# Mutating a minibinder against a DUF4920 protein

The target is a DUF4920 domain-containing protein from Alteromonadales. Its binding site combines a helix bearing a tryptophan and several glutamates with neighboring strands and loops.

Target sequence: MLKKLFIGTLLTIILSNTVQAKPMTFGSAIDEKNVSKVSTILAKPESYLGKQVTIRGMVTNVCEKRGCWMTVASDQKFQELYIKVPDGEMVFPISARGSNAIVTGSLKAVPLTLEETRGWLAEQAKVEGKSFDPASVTEPINFYELTPAGVKILE

Starting sequence of the 67-residue binder: QNFASEEEFQSFFENFLRLFGLERFRDDPEFRREVRQRFDAYGGRPALRAQFLNHLFVLKMRFEDSQ

The predicted pose of the binder on its target:
Amino acid sequence: MLKKLFIGTLLTIILSNTVQAKPMTFGSAIDEKNVSKVSTILAKPESYLGKQVTIRGMVTNVCEKRGCWMTVASDQKFQELYIKVPDGEMVFPISARGSNAIVTGSLKAVPLTLEETRGWLAEQAKVEGKSFDPASVTEPINFYELTPAGVKILE
Amino acid sequence: QNFASEEEFQSFFENFLRLFGLERFRDDPEFRREVRQRFDAYGGRPALRAQFLNHLFVLKMRFEDSQ
Repeated sequence: MLKKLFIGTLLTIILSNTVQAKPMTFGSAIDEKNVSKVSTILAKPESYLGKQVTIRGMVTNVCEKRGCWMTVASDQKFQELYIKVPDGEMVFPISARGSNAIVTGSLKAVPLTLEETRGWLAEQAKVEGKSFDPASVTEPINFYELTPAGVKILE
Repeated sequence: QNFASEEEFQSFFENFLRLFGLERFRDDPEFRREVRQRFDAYGGRPALRAQFLNHLFVLKMRFEDSQ
């Protein structure tokens, strides 16, 4: 009685997990019905303080190390809004750059120091060819950022 | 577009480095090039002043992060 030893070739099935092109979602619910233009917000940013806003735009930059911030392009050329996340709450992948995003969050005023404000405005006046007295500036200016509650990265 | 002389840009660049503590990037040719691009696009335009600051701040974040 002759038994043939069958050496079965183990077919290694490479499981390719093809990621279906779906939005990446971070945080809580996004209000997609009440979208504000980035240009509208940045024209009058103080009027949006203490309010929840939703924006839509292309992701232009992502934090390379921790993914804790990104920038979203305005509907106007050369405008963008800085989206800053408290550490560990959201991690934006570098692959989000070039995708459209929908972001719901709250606008935050980040004041410059008075020294920074005076120095910055003096440099702007110089570049604009205008006279400027730094002592005429008695209040800091603000940099504005968005603290996201929810983010959707589209494909 | 506002075409500033090299002297005007260099003065701006040195003051920008000092104001925001970016002196370690003084000799970084990529950083200088990106600052120059924003200076040429936004500089001398009062209506774009806030955007100019925001773009320069984004550059600051990117370069500090990449180091």

Helices 1 and 4 of the binder gather hydrophobic side chains around target Trp120, and helix 4 continues past target Phe78, Glu80 and Tyr82. All structures here are predicted, and every effect comes from a model's assessment of the interface rather than from measurement. Each mutant is built from and compared with the parent sequence, meaning the best design up to that point.

## Leu53Gly/Asn54Leu

The helix 4 mutant Leu53Gly/Asn54Leu is computed to be unfavorable. Binder Leu53 rests against target Trp120, which glycine hardly reaches, while the new Leu54 meets target Leu42. Glycine removes hydrophobic surface and tends to destabilize helices, so it is a plausible cause, although the two effects cannot be separated. The starting sequence remains the parent.

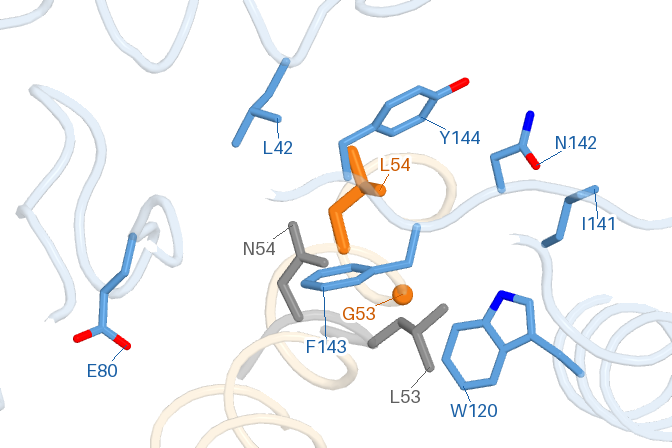
Leu53Gly/Asn54Leu near target Leu42, Glu80 and Trp120, with old side chains in gray, new ones in orange and target residues in blue. Throughout, dashed lines are the polar contacts of just the one model drawn; a bond that most other predictions lack is treated as absent in the text.

## Leu19Ile

Leu19Ile, in helix 1, is expected to enhance affinity. Leucine contacts target Gly119 and Trp120, whereas isoleucine contacts target Glu116 and Gly119. Isoleucine branches closer to the backbone, which may suit the shallow surface that a glycine leaves on the target helix. Among other shifts, binder Leu53 gains contact with target Ile141. The mutation is carried forward.

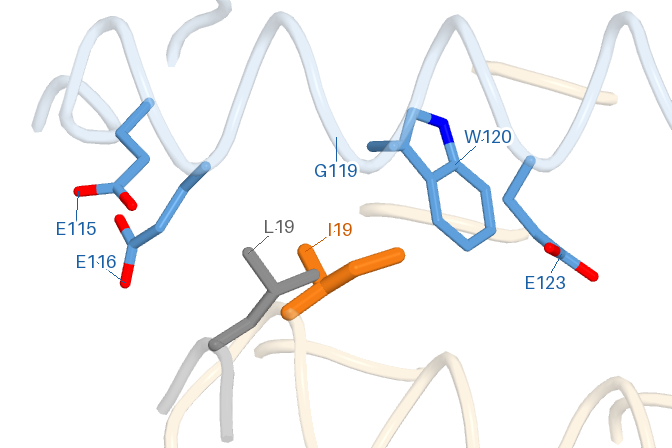
Leu19Ile beside target Glu116, Gly119 and Trp120.

## Phe3Gln/His55Ser

With Phe3Gln/His55Ser, predicted binding is stronger. In the binder's N-terminal loop, Phe3 touches target Val127, but glutamine finds no lasting partner. In helix 4, His55 hydrogen bonds to target Glu80 and the backbone of target Phe78 and Gln79, while serine only grazes that phenylalanine.

These losses do not explain the improvement. The binder may settle differently, since its Phe39 now reaches target Val127 and its Asp65 hydrogen bonds to target Trp69. Both mutations enter the parent sequence, with their individual contributions unknown.

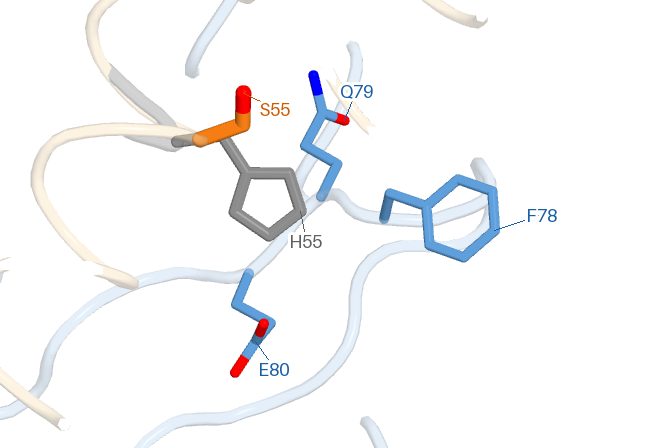
His55Ser beside target Phe78, Gln79 and Glu80.

## Ala4Phe

The loop mutation Ala4Phe is computed to be favorable. Alanine makes no consistent contact, but phenylalanine lies against target Val127. The larger ring probably helps by covering this hydrophobic side chain on the target helix. Phe4 joins the parent sequence.

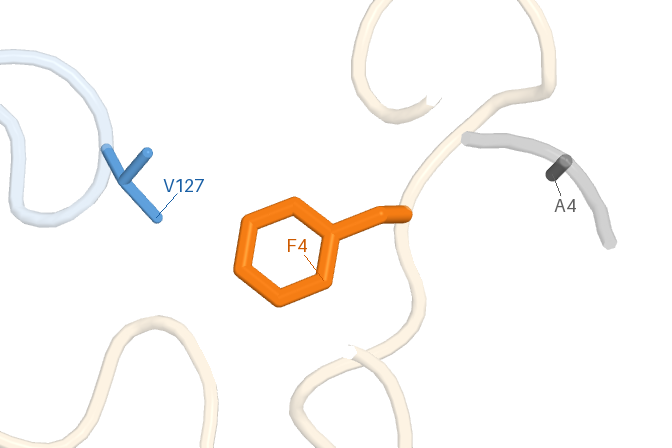
Ala4Phe near target Val127, with the old binder superimposed on the new pose.

## Tyr42Phe/Arg49Pro

Tyr42Phe/Arg49Pro is expected to reduce affinity and is not retained. In helix 3, Phe42 still meets target Phe78 but lacks the hydroxyl that bonds to the backbone of target Lys77. In helix 4, Pro49 gives up arginine's salt bridge with target Glu128 and its contact with target Gln124. Either loss could matter, as could proline's restriction of the backbone.

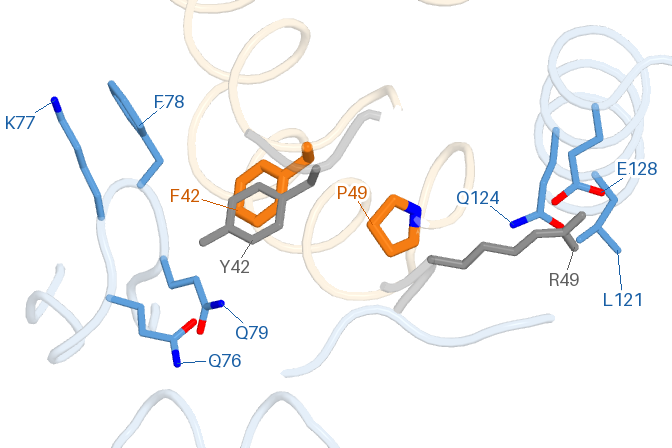
Tyr42Phe/Arg49Pro with target Lys77, Phe78, Gln124 and Glu128.

## Phe12Tyr/Leu53Glu

Predicted binding is much weaker for Phe12Tyr/Leu53Glu, so the parent sequence stands. The mutant cannot be placed reliably on the target, leaving its contacts unknown. In the parent, Phe12 touches target Trp120 and Glu123, and Leu53 sits among target Leu112, Trp120 and Ile141. Burying a carboxylate in that hydrophobic cluster should be costly, though this pair alone cannot establish the cause.

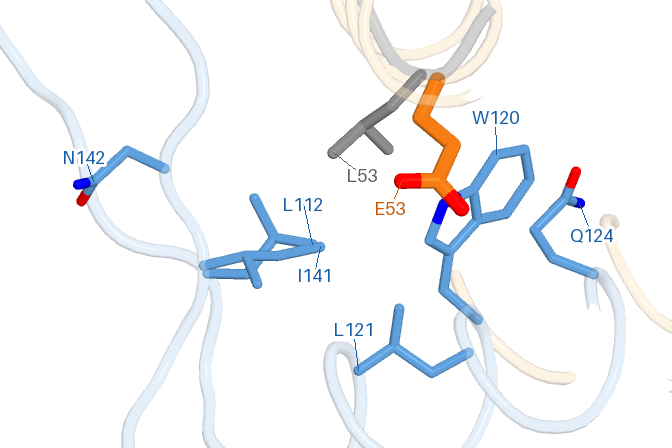
Leu53Glu, superimposed on the parent's pose, among target Leu112, Trp120 and Ile141.

## Phe12Tyr

On its own, Phe12Tyr leaves predicted binding about the same and is not adopted. This helix 1 ring exchanges its contacts with target Trp120 and Glu123 for a hydrogen bond to target Gln124 and contact with target Val127. Because tyrosine is tolerated, Leu53Glu is the likely source of the preceding large loss.

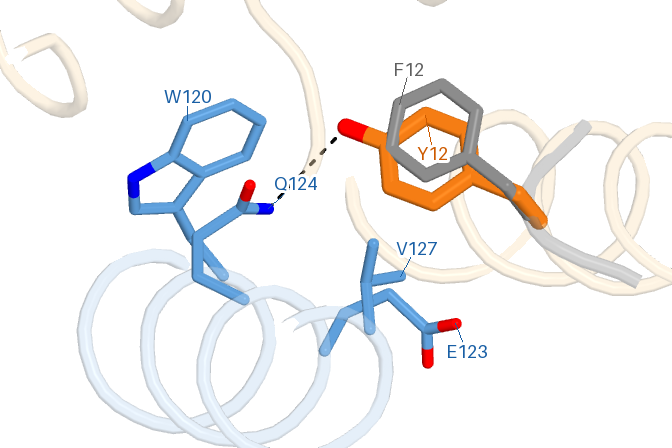
Phe12Tyr with target Trp120, Glu123, Gln124 and Val127.

## Ile19His

Ile19His is computed to be unfavorable. Histidine keeps the contact with target Gly119 but not with target Glu116, and binder Phe39 parts from target Val127. A flat, polar ring appears to fit this stretch of helix less well than isoleucine, which stays.

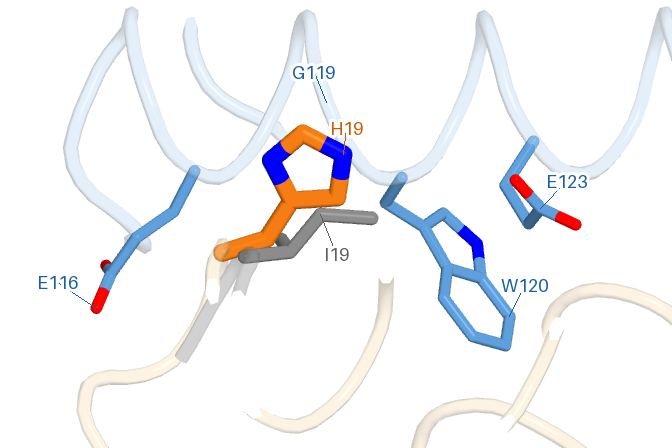
Ile19His beside target Glu116, Gly119 and Trp120.

## Asn54Trp/Arg62Tyr

The helix 4 pair Asn54Trp/Arg62Tyr is expected to reduce affinity and is set aside. Binder Asn54 touches target Leu42 and hydrogen bonds to the backbone of target Glu80; tryptophan instead leans on target Phe143 and Tyr144. Tyr62 preserves arginine's contacts with target Asn61 and Trp69. Elsewhere, binder Arg38 loses a salt bridge with target Glu80. Bulk at position 54 may disturb the fit, but removing the charge at 62 could also contribute.

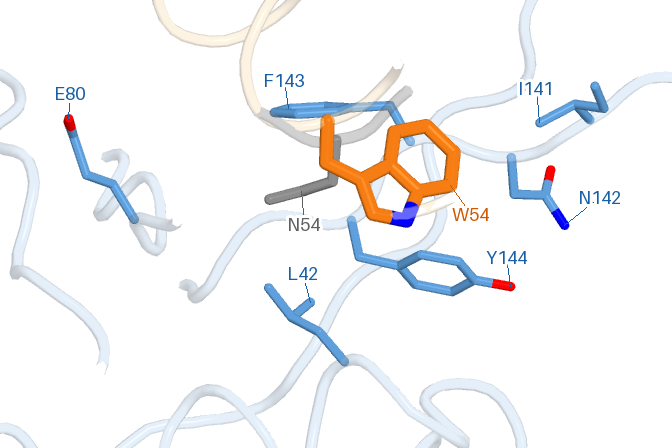
Asn54Trp among target Leu42, Glu80, Phe143 and Tyr144.

## Phe20Tyr/Met61Tyr

For Phe20Tyr/Met61Tyr, predicted binding is weaker. Phe20 in helix 1 spans target Leu112, Glu116 and Trp120, whereas tyrosine keeps only the glutamate, hydrogen bonding to its backbone. In helix 4, Tyr61 retains methionine's contact with target Tyr82 and adds target Phe143. The hydroxyl at position 20 may draw the ring away from its hydrophobic partners, though neither mutation is tested alone. Neither is kept.

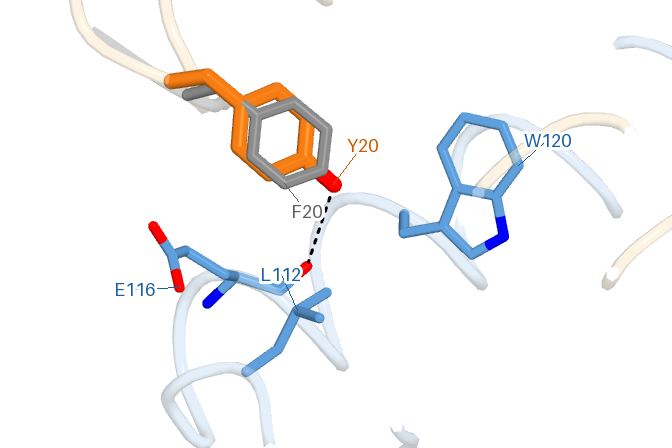
Phe20Tyr with target Leu112, Glu116 and Trp120.

## Asn15Tyr/Gln37Phe

Asn15Tyr/Gln37Phe is computed to be strongly unfavorable and is discarded. Asn15 in helix 1 hydrogen bonds to target Glu123; tyrosine instead bonds to the backbone of target Glu116 and Trp120. Position 37 in helix 3 touches target Phe78 with either side chain.

Meanwhile, binder Ile19 loses target Gly119, which Tyr15 now covers, and binder Phe20 loses target Leu112 and Glu116. The tyrosine may therefore gain its contacts by displacing its neighbors, although a role for Phe37 cannot be excluded.

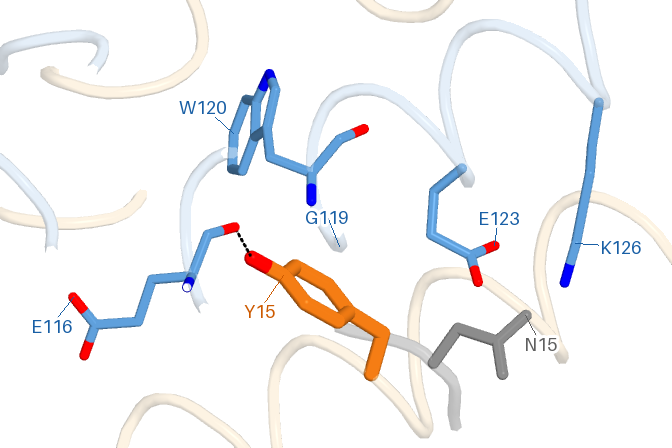
Asn15Tyr alongside target Glu116, Gly119, Trp120 and Glu123.

## Phe52His

Phe52His is computed to be neutral. Both rings extend from helix 4 to target Trp120, and histidine replaces packing against target Gln124 with a hydrogen bond. A position bordering both aromatic and polar groups can apparently accept either residue. The parent sequence keeps phenylalanine.

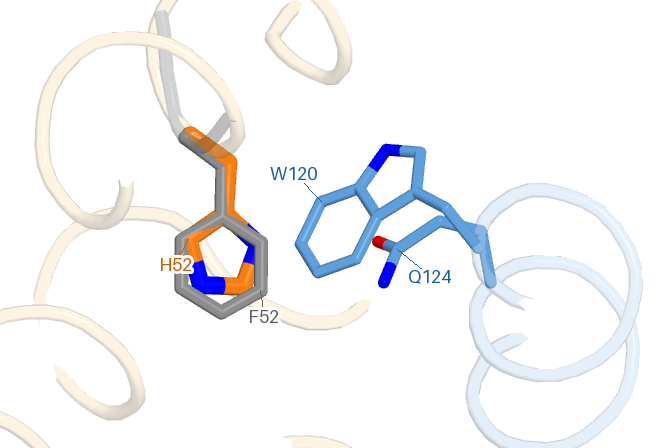
Phe52His next to target Trp120 and Gln124.

## Ile19Tyr

Ile19Tyr is expected to reduce affinity. Like histidine, tyrosine touches target Gly119 but loses target Glu116. Binder Phe20 also leaves target Trp120, and binder Phe4 and Phe39 leave target Val127. New interactions, including a salt bridge from binder Lys60 to target Glu116, apparently do not compensate. Isoleucine is retained at a position that seems poorly suited to rings.

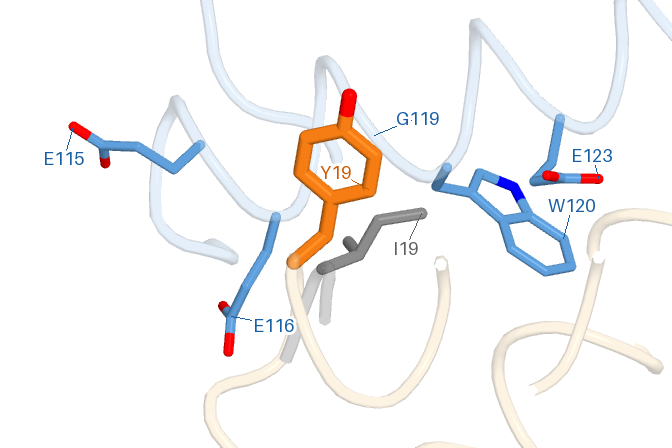
Ile19Tyr beside target Glu116, Gly119 and Trp120.

## Pro46Ile

Predicted binding is weaker with Pro46Ile, in the loop before helix 4. Either residue contacts target Glu128, but binder Phe4 and Phe39 lose target Val127, and binder Phe52 loses target Gln124. Proline's rigidity may help to position these other side chains, and it remains in the parent sequence.

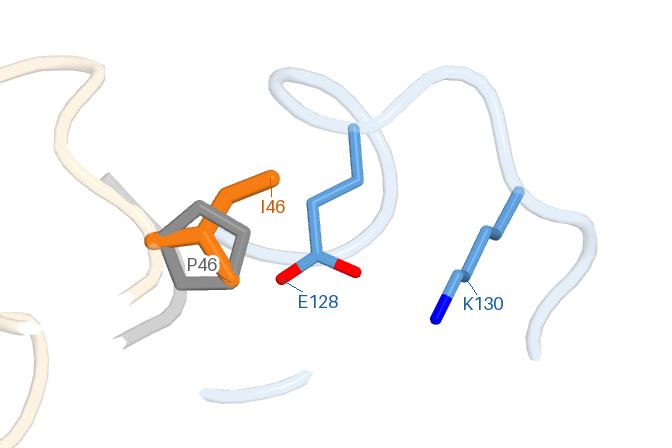
Pro46Ile near target Glu128 and Lys130.

## Phe57Trp

Phe57Trp is expected to have little effect on affinity and is not carried forward. Both helix 4 side chains lie against target Leu112 and Phe143, suggesting that this patch has room for a larger ring but offers it nothing extra.

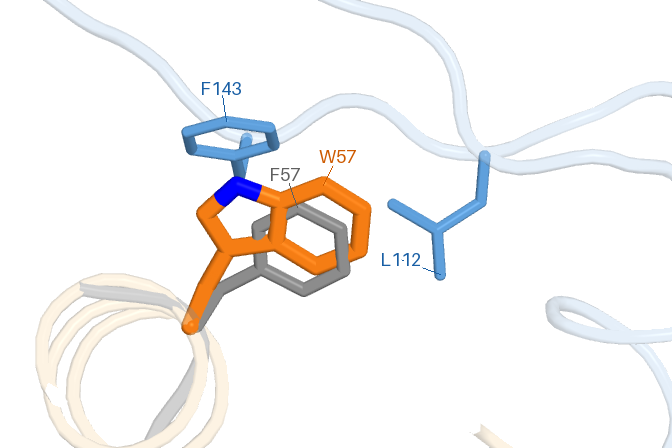
Phe57Trp against target Leu112 and Phe143.

## Ser11Ala/Asn15Arg

The helix 1 mutant Ser11Ala/Asn15Arg leaves predicted binding essentially unchanged. Alanine forfeits serine's hydrogen bond to target Lys126. Arginine replaces asparagine's hydrogen bond to target Glu123 with a salt bridge, but also brings its positive charge near target Lys126. Gains and losses may cancel, and the parent sequence is kept.

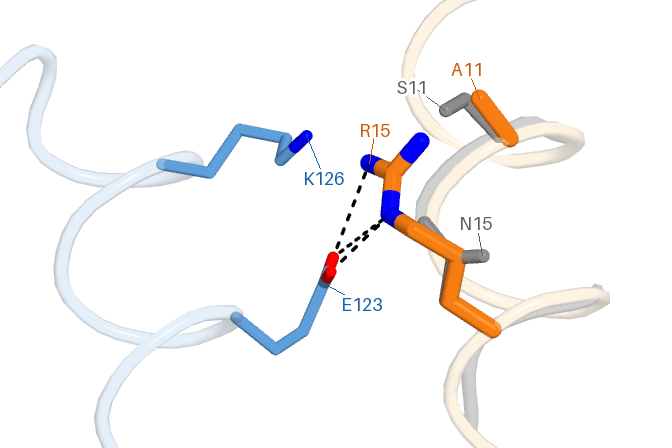
Ser11Ala/Asn15Arg facing target Glu123 and Lys126.

## Asn54Gln

The computed effect of Asn54Gln is neutral, so asparagine stays. Glutamine still touches target Leu42, adds target Phe143, and hydrogen bonds to the target backbone at Tyr144 instead of Glu80. The longer amide seems to find an equivalent partner on the target's strands.

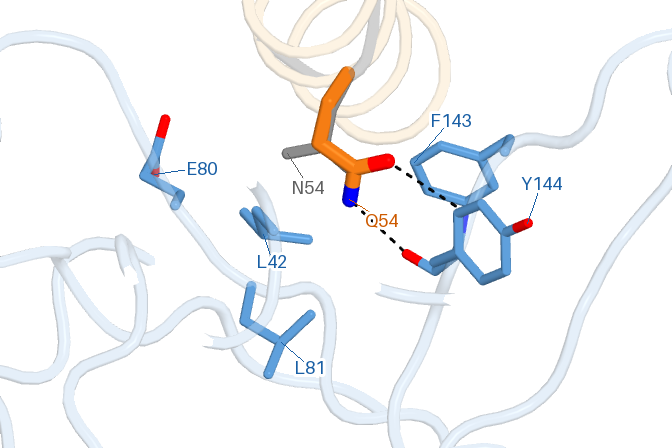
Asn54Gln among target Leu42, Glu80, Phe143 and Tyr144.

## Gln51Ala

Gln51Ala is expected to leave affinity about the same and is not adopted. This helix 4 glutamine only brushes target Leu42, Ala43 and Gln79, and alanine's contacts are similarly marginal. Shortening the side chain probably costs little because it contributes little.

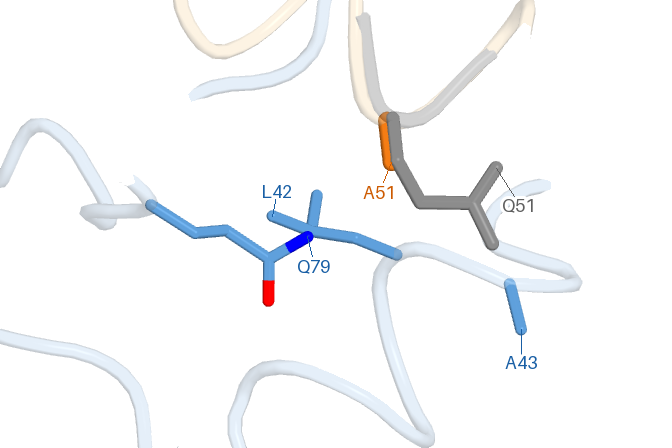
Gln51Ala near target Leu42, Ala43 and Gln79.

## Phe3Gln/Ala4Phe/Leu19Ile/His55Ser

The best design in the series carries Phe3Gln/Ala4Phe/Leu19Ile/His55Ser. Its predicted binding is much stronger than that of the starting sequence, and its interface is modeled with confidence.

Final sequence: QNQFSEEEFQSFFENFLRIFGLERFRDDPEFRREVRQRFDAYGGRPALRAQFLNSLFVLKMRFEDSQ

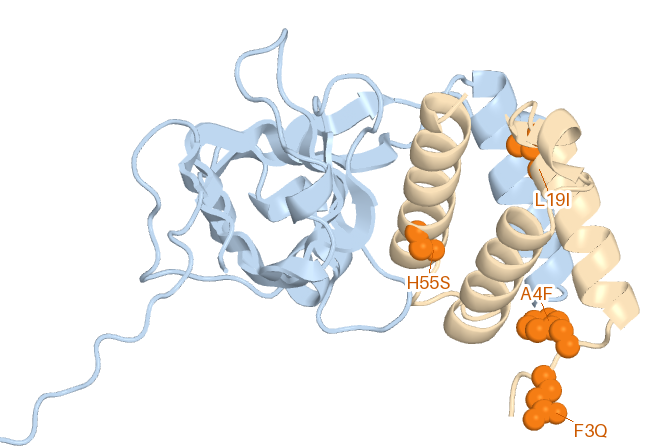
The whole complex, with the target in pale blue, the binder in pale orange and side chains that differ from the start as orange spheres.

## What the target wants from a binder

The predictions favor hydrophobic coverage of target Trp120 and its neighbors by binder Phe12, Phe20, Phe52, Leu53, Leu56 and Phe57. Tyrosine at 12, histidine at 52 and tryptophan at 57 are each tolerated. Isoleucine is the best residue tried at 19, opposite target Gly119, and phenylalanine is preferred to alanine at 4, beside target Val127. Gln3 and Ser55 are favored as a pair.

Around this core, the favored design keeps Pro46 in its loop and polar links from Asn15 to target Glu123, Tyr42 to the backbone of target Lys77, and Arg49 to target Glu128. Either amide serves at position 54, and position 51 can be as small as alanine.

The predictions argue against histidine or tyrosine at 19, isoleucine at 46 and, by inference, a negative charge at 53. Glycine at 53, proline at 49, tyrosine at 15 or 20, and tryptophan at 54 also warrant caution, although the evidence against them comes only from double mutants.